# Designing a minibinder against a diphthamide synthase domain-containing protein

The target was a diphthamide synthase domain-containing protein from Actinomycetota.

Target sequence: MPDGDEDNRPIYCSWSGGKDSALALHHAIQGGARLELLVTMLTEGGVRSRSHGLRRELLETQARAIGAPIAFAATTWDDYEEALTGELVEAGRRGLRTGVFGDIDIESHREWVERVAAAAGTEAVHPLWQRDRAELMREVLALGFRAVLVAVRDGVLPSSLLGETIDAAMLGEFERAGVDLAGENGEFHTCVVDGPIFSAPVEVEPGEVILRDGVWFIDLVPRDLVPRGD

Starting binder sequence: LKLKIKSFGEDYKVYKRFKKLSKEGDRENIVELLVDYGFVEPENADDLDDEQFNKLVNKFMGFLFKFFIFDEDTEDLFDNQ

All structures and binding effects described here were predicted, and none was measured.

## The two ends of the interface

The first mutant changed the binder from I to F at position 5, F to M at position 8, F to Y at position 63 and F to L at position 78, and predicted binding went up. Near the N-terminus, F5 kept the packing against the target's S108, H109 and W112, while M8 stayed on the target's W77, Y80 and W112 and reached E81. In helix 3, Y63 formed a hydrogen bond to target S108. In helix 4, L78 covered less surface than phenylalanine had, retaining only target R48 and I210. All four mutations were carried forward, though none could be credited alone.

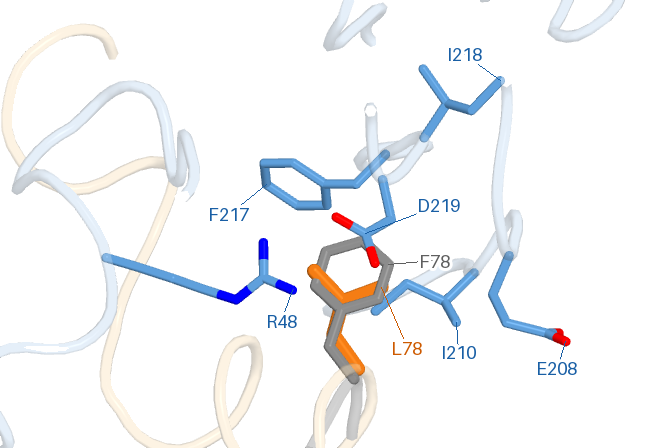
F to L at position 78 beside target R48, I210 and F217, with the old side chain gray, the new one orange and target residues blue. Each close-up shows one of several predicted models, with close polar atoms joined by dashes; the discussion ignores those that don't recur across predictions.

With F to L at position 5, M to Q at position 8 and L to E at position 78, binding was expected to fall far below that of the best design so far. The binder could not be placed reliably. Plausibly, polar glutamine suited the target's aromatic patch poorly, as did charged glutamate the surface of target I210.

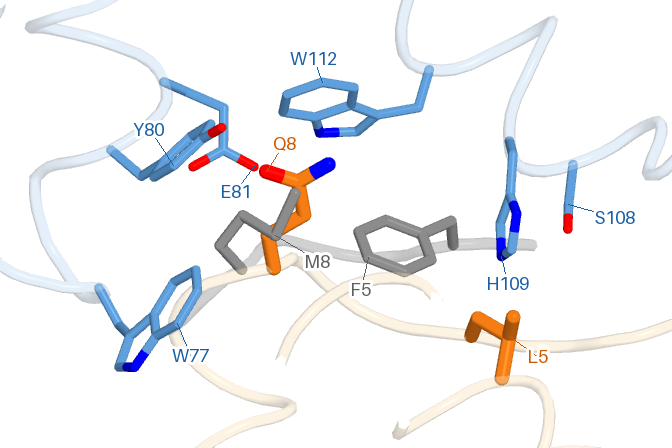
M to Q at position 8 and F to L at position 5, laid onto the earlier pose near target W77, Y80, H109 and W112.

Adding K to S at position 66, T to N at position 74 and D to Y at position 79 was predicted to make binding much weaker. Again no dependable complex emerged. Binder K66 and D79 had formed salt bridges with target E184 and R48, respectively, so lost charge pairing was a possible cause.

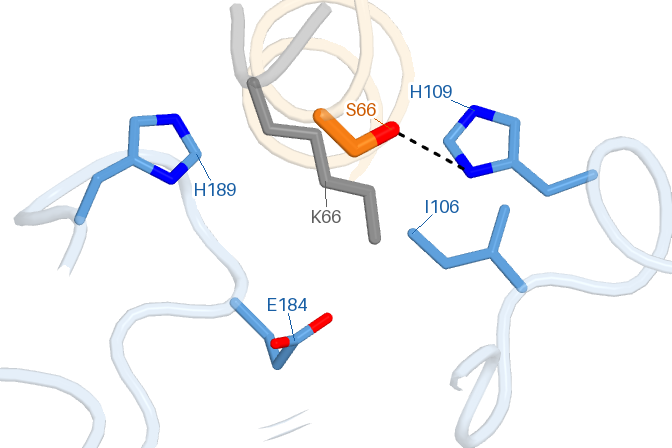
K to S at position 66, near target I106, E184 and H189.

Modeling suggested that the binder gained affinity with L to I at position 3, S to G at position 7 and L to V at position 77. Positions 3 and 7 only grazed the target before and after, while the shorter V77 kept target I210 and let go of R212. These contacts did not explain the gain. All three mutations were kept.

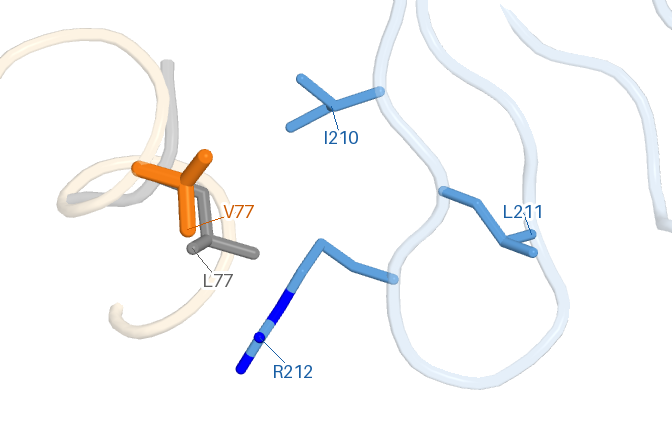
L to V at position 77, near target I210 and R212.

## Helix 3, the central loop and their neighbors

Given S to L at position 22, F to Y at position 65 and I to P at position 69, the model expected improved binding. L22 had no lasting contact with the target. Y65 preserved the ring's packing on target R153 and V215 and added hydrogen bonds to target H189 and the backbone of D213. In the loop after helix 3, P69 kept only its contact with target H189, but proline may have stiffened the loop usefully. Elsewhere, the backbones of binder I3 and F5 bonded to target S108, which binder Y63 released. This mutant became the best design so far.

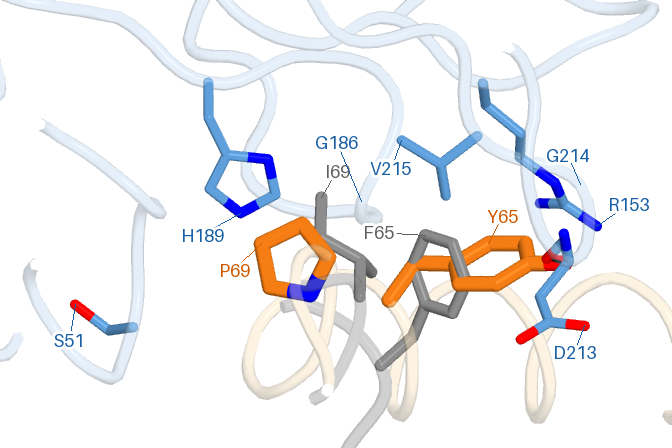
F to Y at position 65 and I to P at position 69, near target R153, H189, D213 and V215.

When F to M at position 5, T to V at position 74 and L to F at position 78 were made, predicted binding went down. M5 lost contact with target W112, suggesting that the aromatic ring had mattered. V74 shifted from target I210 to R212 and F217, and F78 spread onto target E208, I218 and D219. The broader packing did not yield a better design.

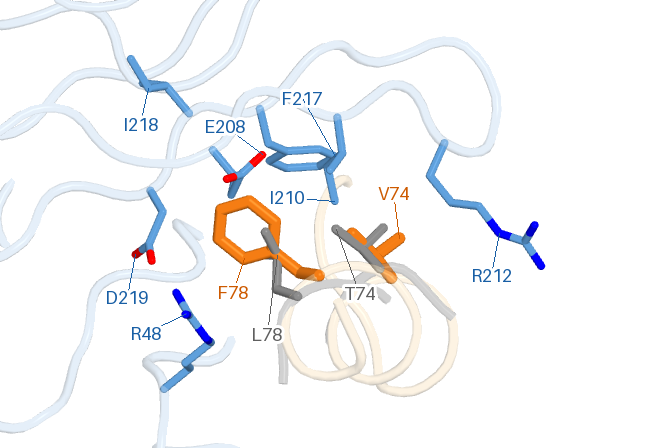
L to F at position 78 and T to V at position 74, near target R48, I210, R212 and F217.

Once G to S at position 7, Y to D at position 65 and T to I at position 74 were introduced, binding was expected to decrease relative to the best design so far. S7 and I74 both packed more extensively. D65 formed a salt bridge with target R153 but gave up tyrosine's contacts with target D213, G214 and V215. A new charge pair may have been poor compensation for the ring and its hydroxyl.

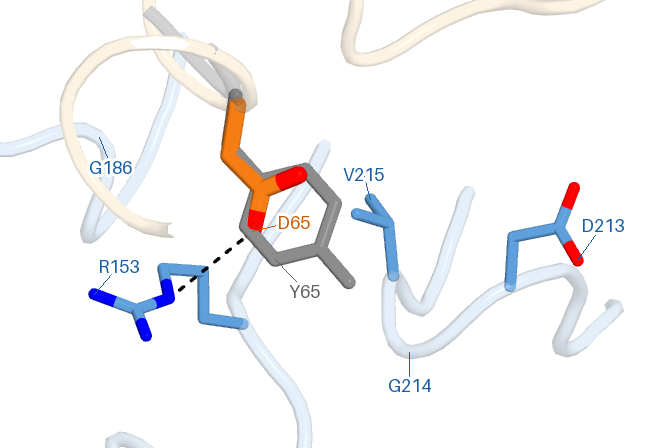
Y to D at position 65, near target R153, D213 and V215.

Adding F to I at positions 67 and 70, E to G at position 72 and V to F at position 77 was predicted to weaken binding. I67 no longer reached target I106, I70 lost target R48 and H52, and G72 removed a salt bridge to target R50. F77 found no new partners. The losses plausibly outweighed a few new hydrogen bonds, and glycine may also have loosened helix 4.

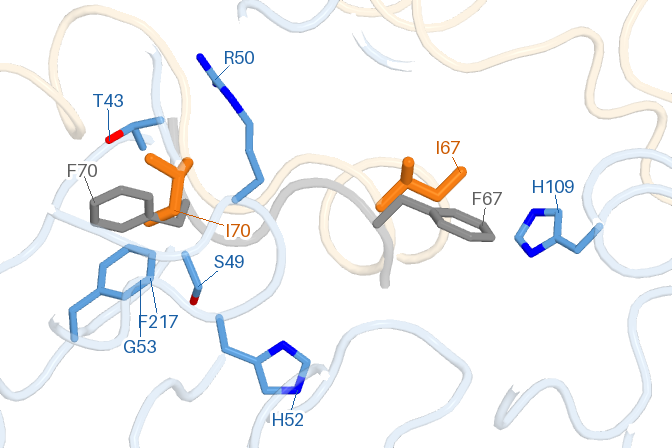
F to I at positions 67 and 70, near target H52, G53, H109 and F217.

Modeling suggested that the binder roughly retained its affinity with N to D at position 58, F to L at position 70 and E to T at position 75. D58 turned a hydrogen bond with target R153 into a salt bridge. Meanwhile, L70 lost target R48 and H52, and T75 lost the hydrogen bond to target T43. Gains and losses may have cancelled, or each may have been small. The mutations were not kept.

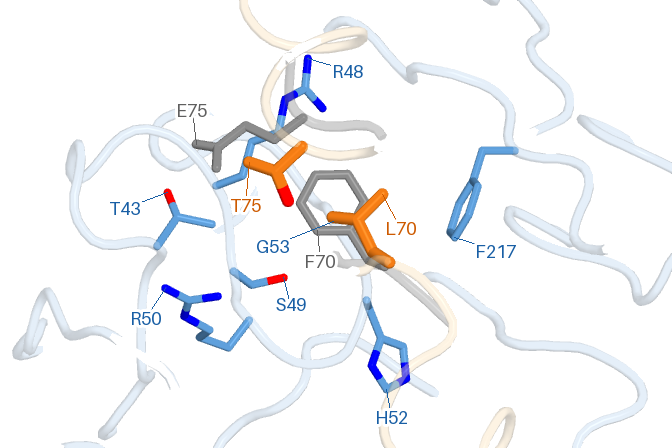
F to L at position 70 and E to T at position 75, near target T43, R48, H52 and F217.

## Helix 4 and the surrounding contacts

Given K to R at position 4, E to I at position 72 and D to P at position 79, the model expected diminished binding. R4, like the lysine before it, only brushed target S108. The other mutations removed salt bridges to target R50 and R48, although P79 made a backbone hydrogen bond to the latter. This suggested that the target's arginines favored acidic partners.

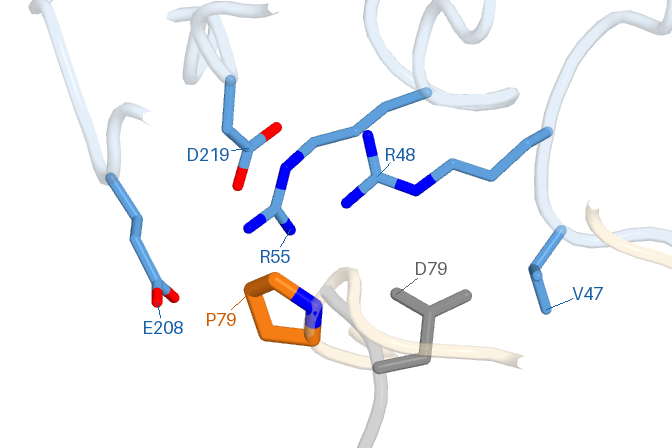
D to P at position 79, near target V47 and R48.

When Y to L at position 12, K to N at position 19, F to Y at position 70 and E to D at position 75 were made, predicted binding dropped sharply. L12 still lay against target W77, but N19 traded a salt bridge with target D213 for a hydrogen bond, and the shorter D75 fell away from target T43. Y70 gained a hydrogen bond to target R212. The binder also shifted as a whole, which made the cause hard to locate.

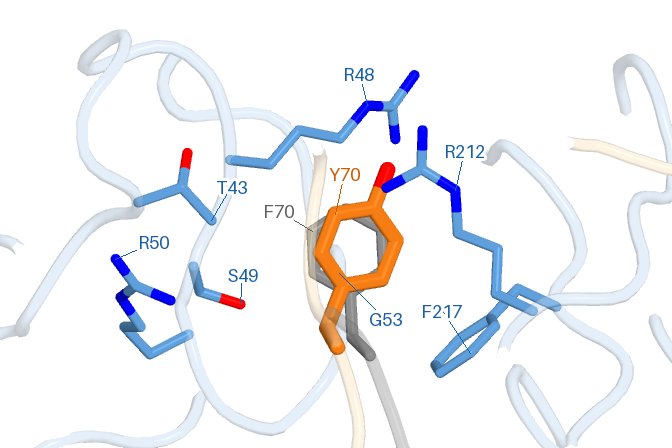
F to Y at position 70, near target T43, R48, R212 and F217.

With I to N at position 3, K to E at position 66 and L to Y at position 78, binding was expected to decrease greatly from the best design so far. N3 lost its packing on target I106, while Y78 extended to target E208 and D219. E66 replaced a salt bridge with a negative charge close to the target's D20 and E184, so repulsion was a likely contributor.

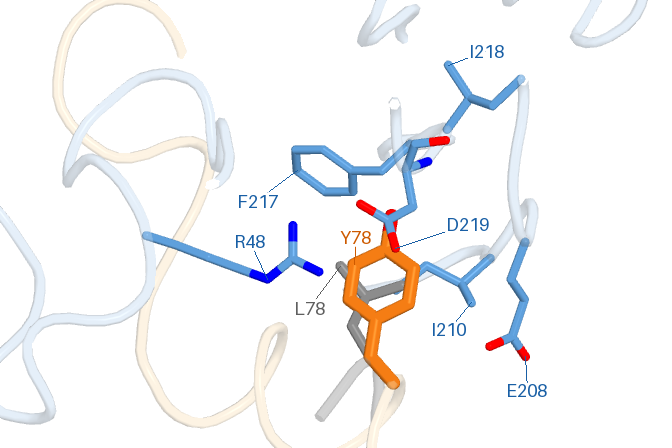
L to Y at position 78, near target R48, E208, I210 and D219.

Adding F to T at position 67, E to M at position 72 and L to F at position 78 was predicted to make binding far weaker. T67 exchanged packing on target I106 and H109 for a hydrogen bond to the histidine. M72 left target R50 and settled on R212 and F217. F78 again covered more surface than leucine, apparently without making up for the lost ring and salt bridge.

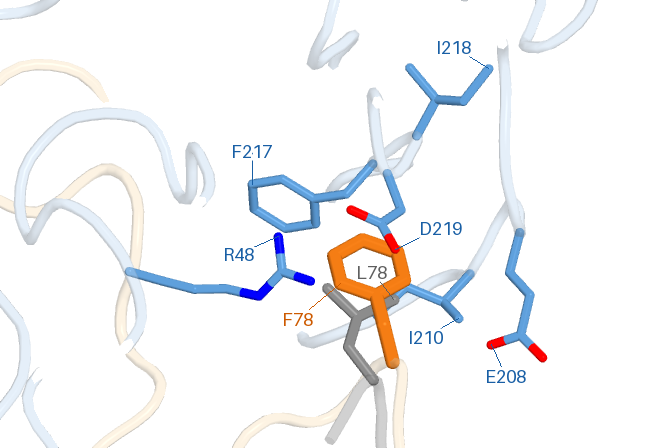
L to F at position 78, near target R48, E208, I210 and F217.

Modeling suggested that the binder lost much of its affinity with Y to T at position 15, L to N at position 78 and Q to Y at position 81. None of the new residues held a steady contact. Y15 had scarcely met the target, but L78 had rested on target R48 and I210, and Q81 had hydrogen-bonded to target E208. Release of the binder's C-terminus therefore seemed the likelier explanation.

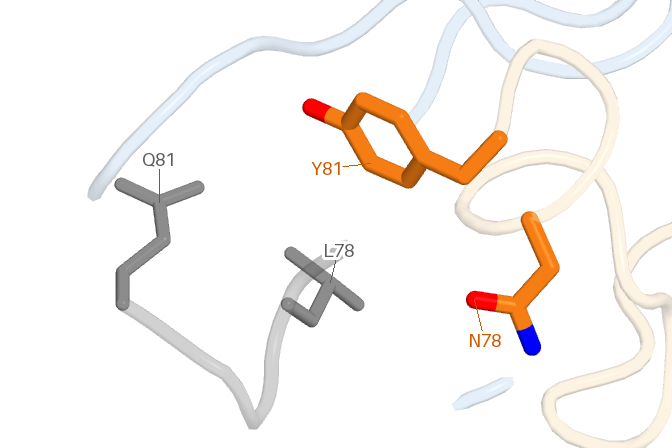
L to N at position 78 and Q to Y at position 81, with the old binder laid onto the new pose and no target residue close enough to draw.

## The central and N-terminal loops

Given Y to D at position 65, P to I at position 69, D to E at position 73 and V to L at position 77, the model expected reduced binding. E73 kept the salt bridge to target R212, L77 kept the same partners, and I69 moved from target H189 to V215 and F217. D65 again paired with target R153, while binder N58 and M61 lost contacts with that arginine. The new salt bridge thus appeared to disturb its neighbors as well as sacrifice tyrosine's contacts.

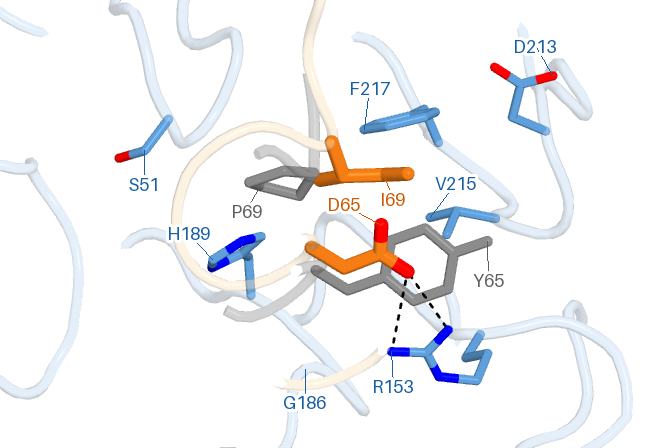
Y to D at position 65 and P to I at position 69, near target R153, H189, V215 and F217.

When F to W at position 70, E to I at position 75 and D to L at position 79 were made, predicted binding fell. W70 gained a hydrogen bond to the backbone of target H52 but lost target R48. I75 and L79 still touched target T43 and R48, respectively, without the former hydrogen bond and salt bridge. Nonpolar contact seemed a poor substitute beside these polar residues.

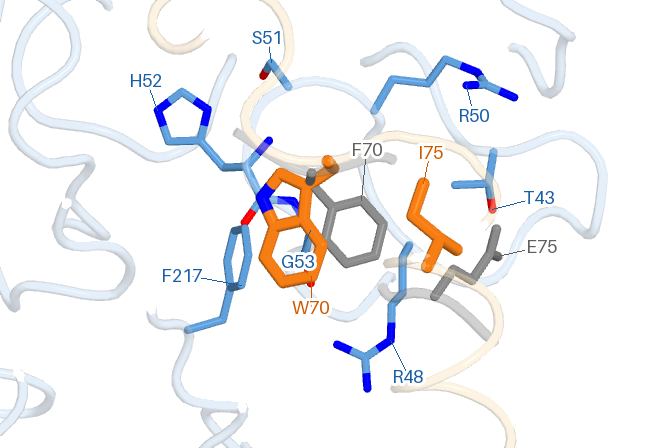
F to W at position 70 and E to I at position 75, near target T43, R48, H52 and F217.

Once F to W at position 5, G to W at position 9, M to Q at position 61 and Q to K at position 81 were introduced, binding was expected to drop far below that of the best design so far. W5 kept its packing partners but lost the backbone bond to target S108. W9 pressed against target W77 and D78, and its bulk may explain why binder K13 lost its salt bridge to the latter. Q61 largely withdrew from target R153, and K81 lost target E208 despite its complementary charge.

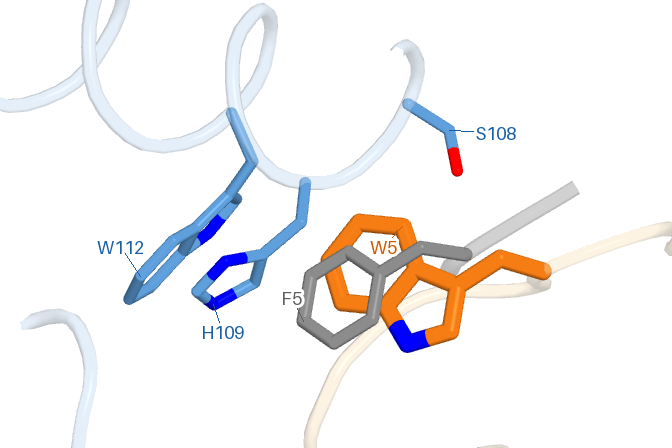
F to W at position 5, near target S108, H109 and W112.

Adding F to I at position 5, Y to W at position 15, F to L at position 70 and T to K at position 74 was predicted to weaken binding greatly. I5 lost target W112, W15 found no steady partner, and L70 made only glancing contacts. K74 left target I210 for the similarly charged R212. Because L70 had been tolerated in an earlier mutant, the other mutations, or the combination, were probably responsible.

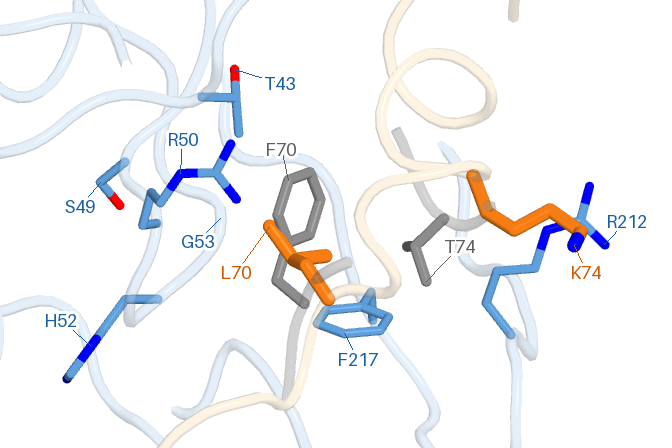
F to L at position 70 and T to K at position 74, near target G53, R212 and F217.

## The whole interface

The best design overall was the fifth mutant, which accumulated the mutations of the first, fourth and fifth. It was predicted to bind far better than the starting binder, and its interface was modeled with confidence.

Final binder sequence: LKIKFKGMGEDYKVYKRFKKLLKEGDRENIVELLVDYGFVEPENADDLDDEQFNKLVNKFMGYLYKFFPFDEDTEDVLDNQ

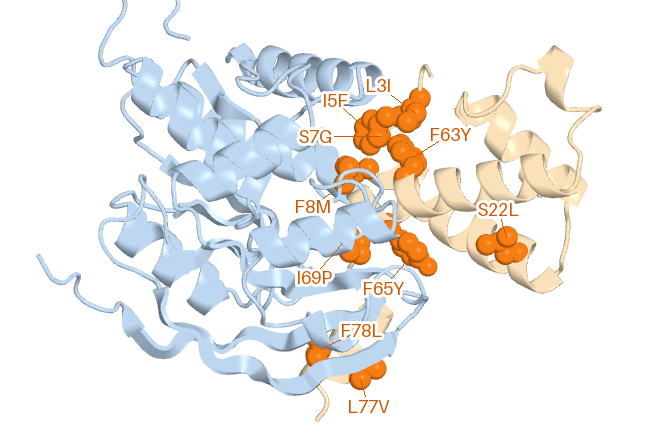
The final complex, with the target pale blue, the binder pale orange and side chains that differ from the start shown as orange spheres.

Because mutations always came in groups, the preferences at single positions remained inferences. At the binder's N-terminus, the predictions favored F5 and M8, supported by Y12, against the target's aromatic patch of W77, Y80 and W112. In the center they favored Y65, which combined packing with hydrogen bonding, along with F67, P69 and F70, although leucine at position 70 was tolerated once. Near target I210 they favored the modest aliphatic side chains V77 and L78.

Around these packing sites, the predictions favored complementary charges: binder K13, K19 and K66 opposite target D78, D213 and E184, and binder E72, D73 and D79 opposite target R50, R212 and R48. They disfavored mutants that put acids at binder positions 65 or 66, removed the acids at 72 or 79, replaced phenylalanine at 5 or 67, or placed aromatic or polar side chains at 78. Overall, predicted binding benefited more from matching size and charge than from touching more of the target.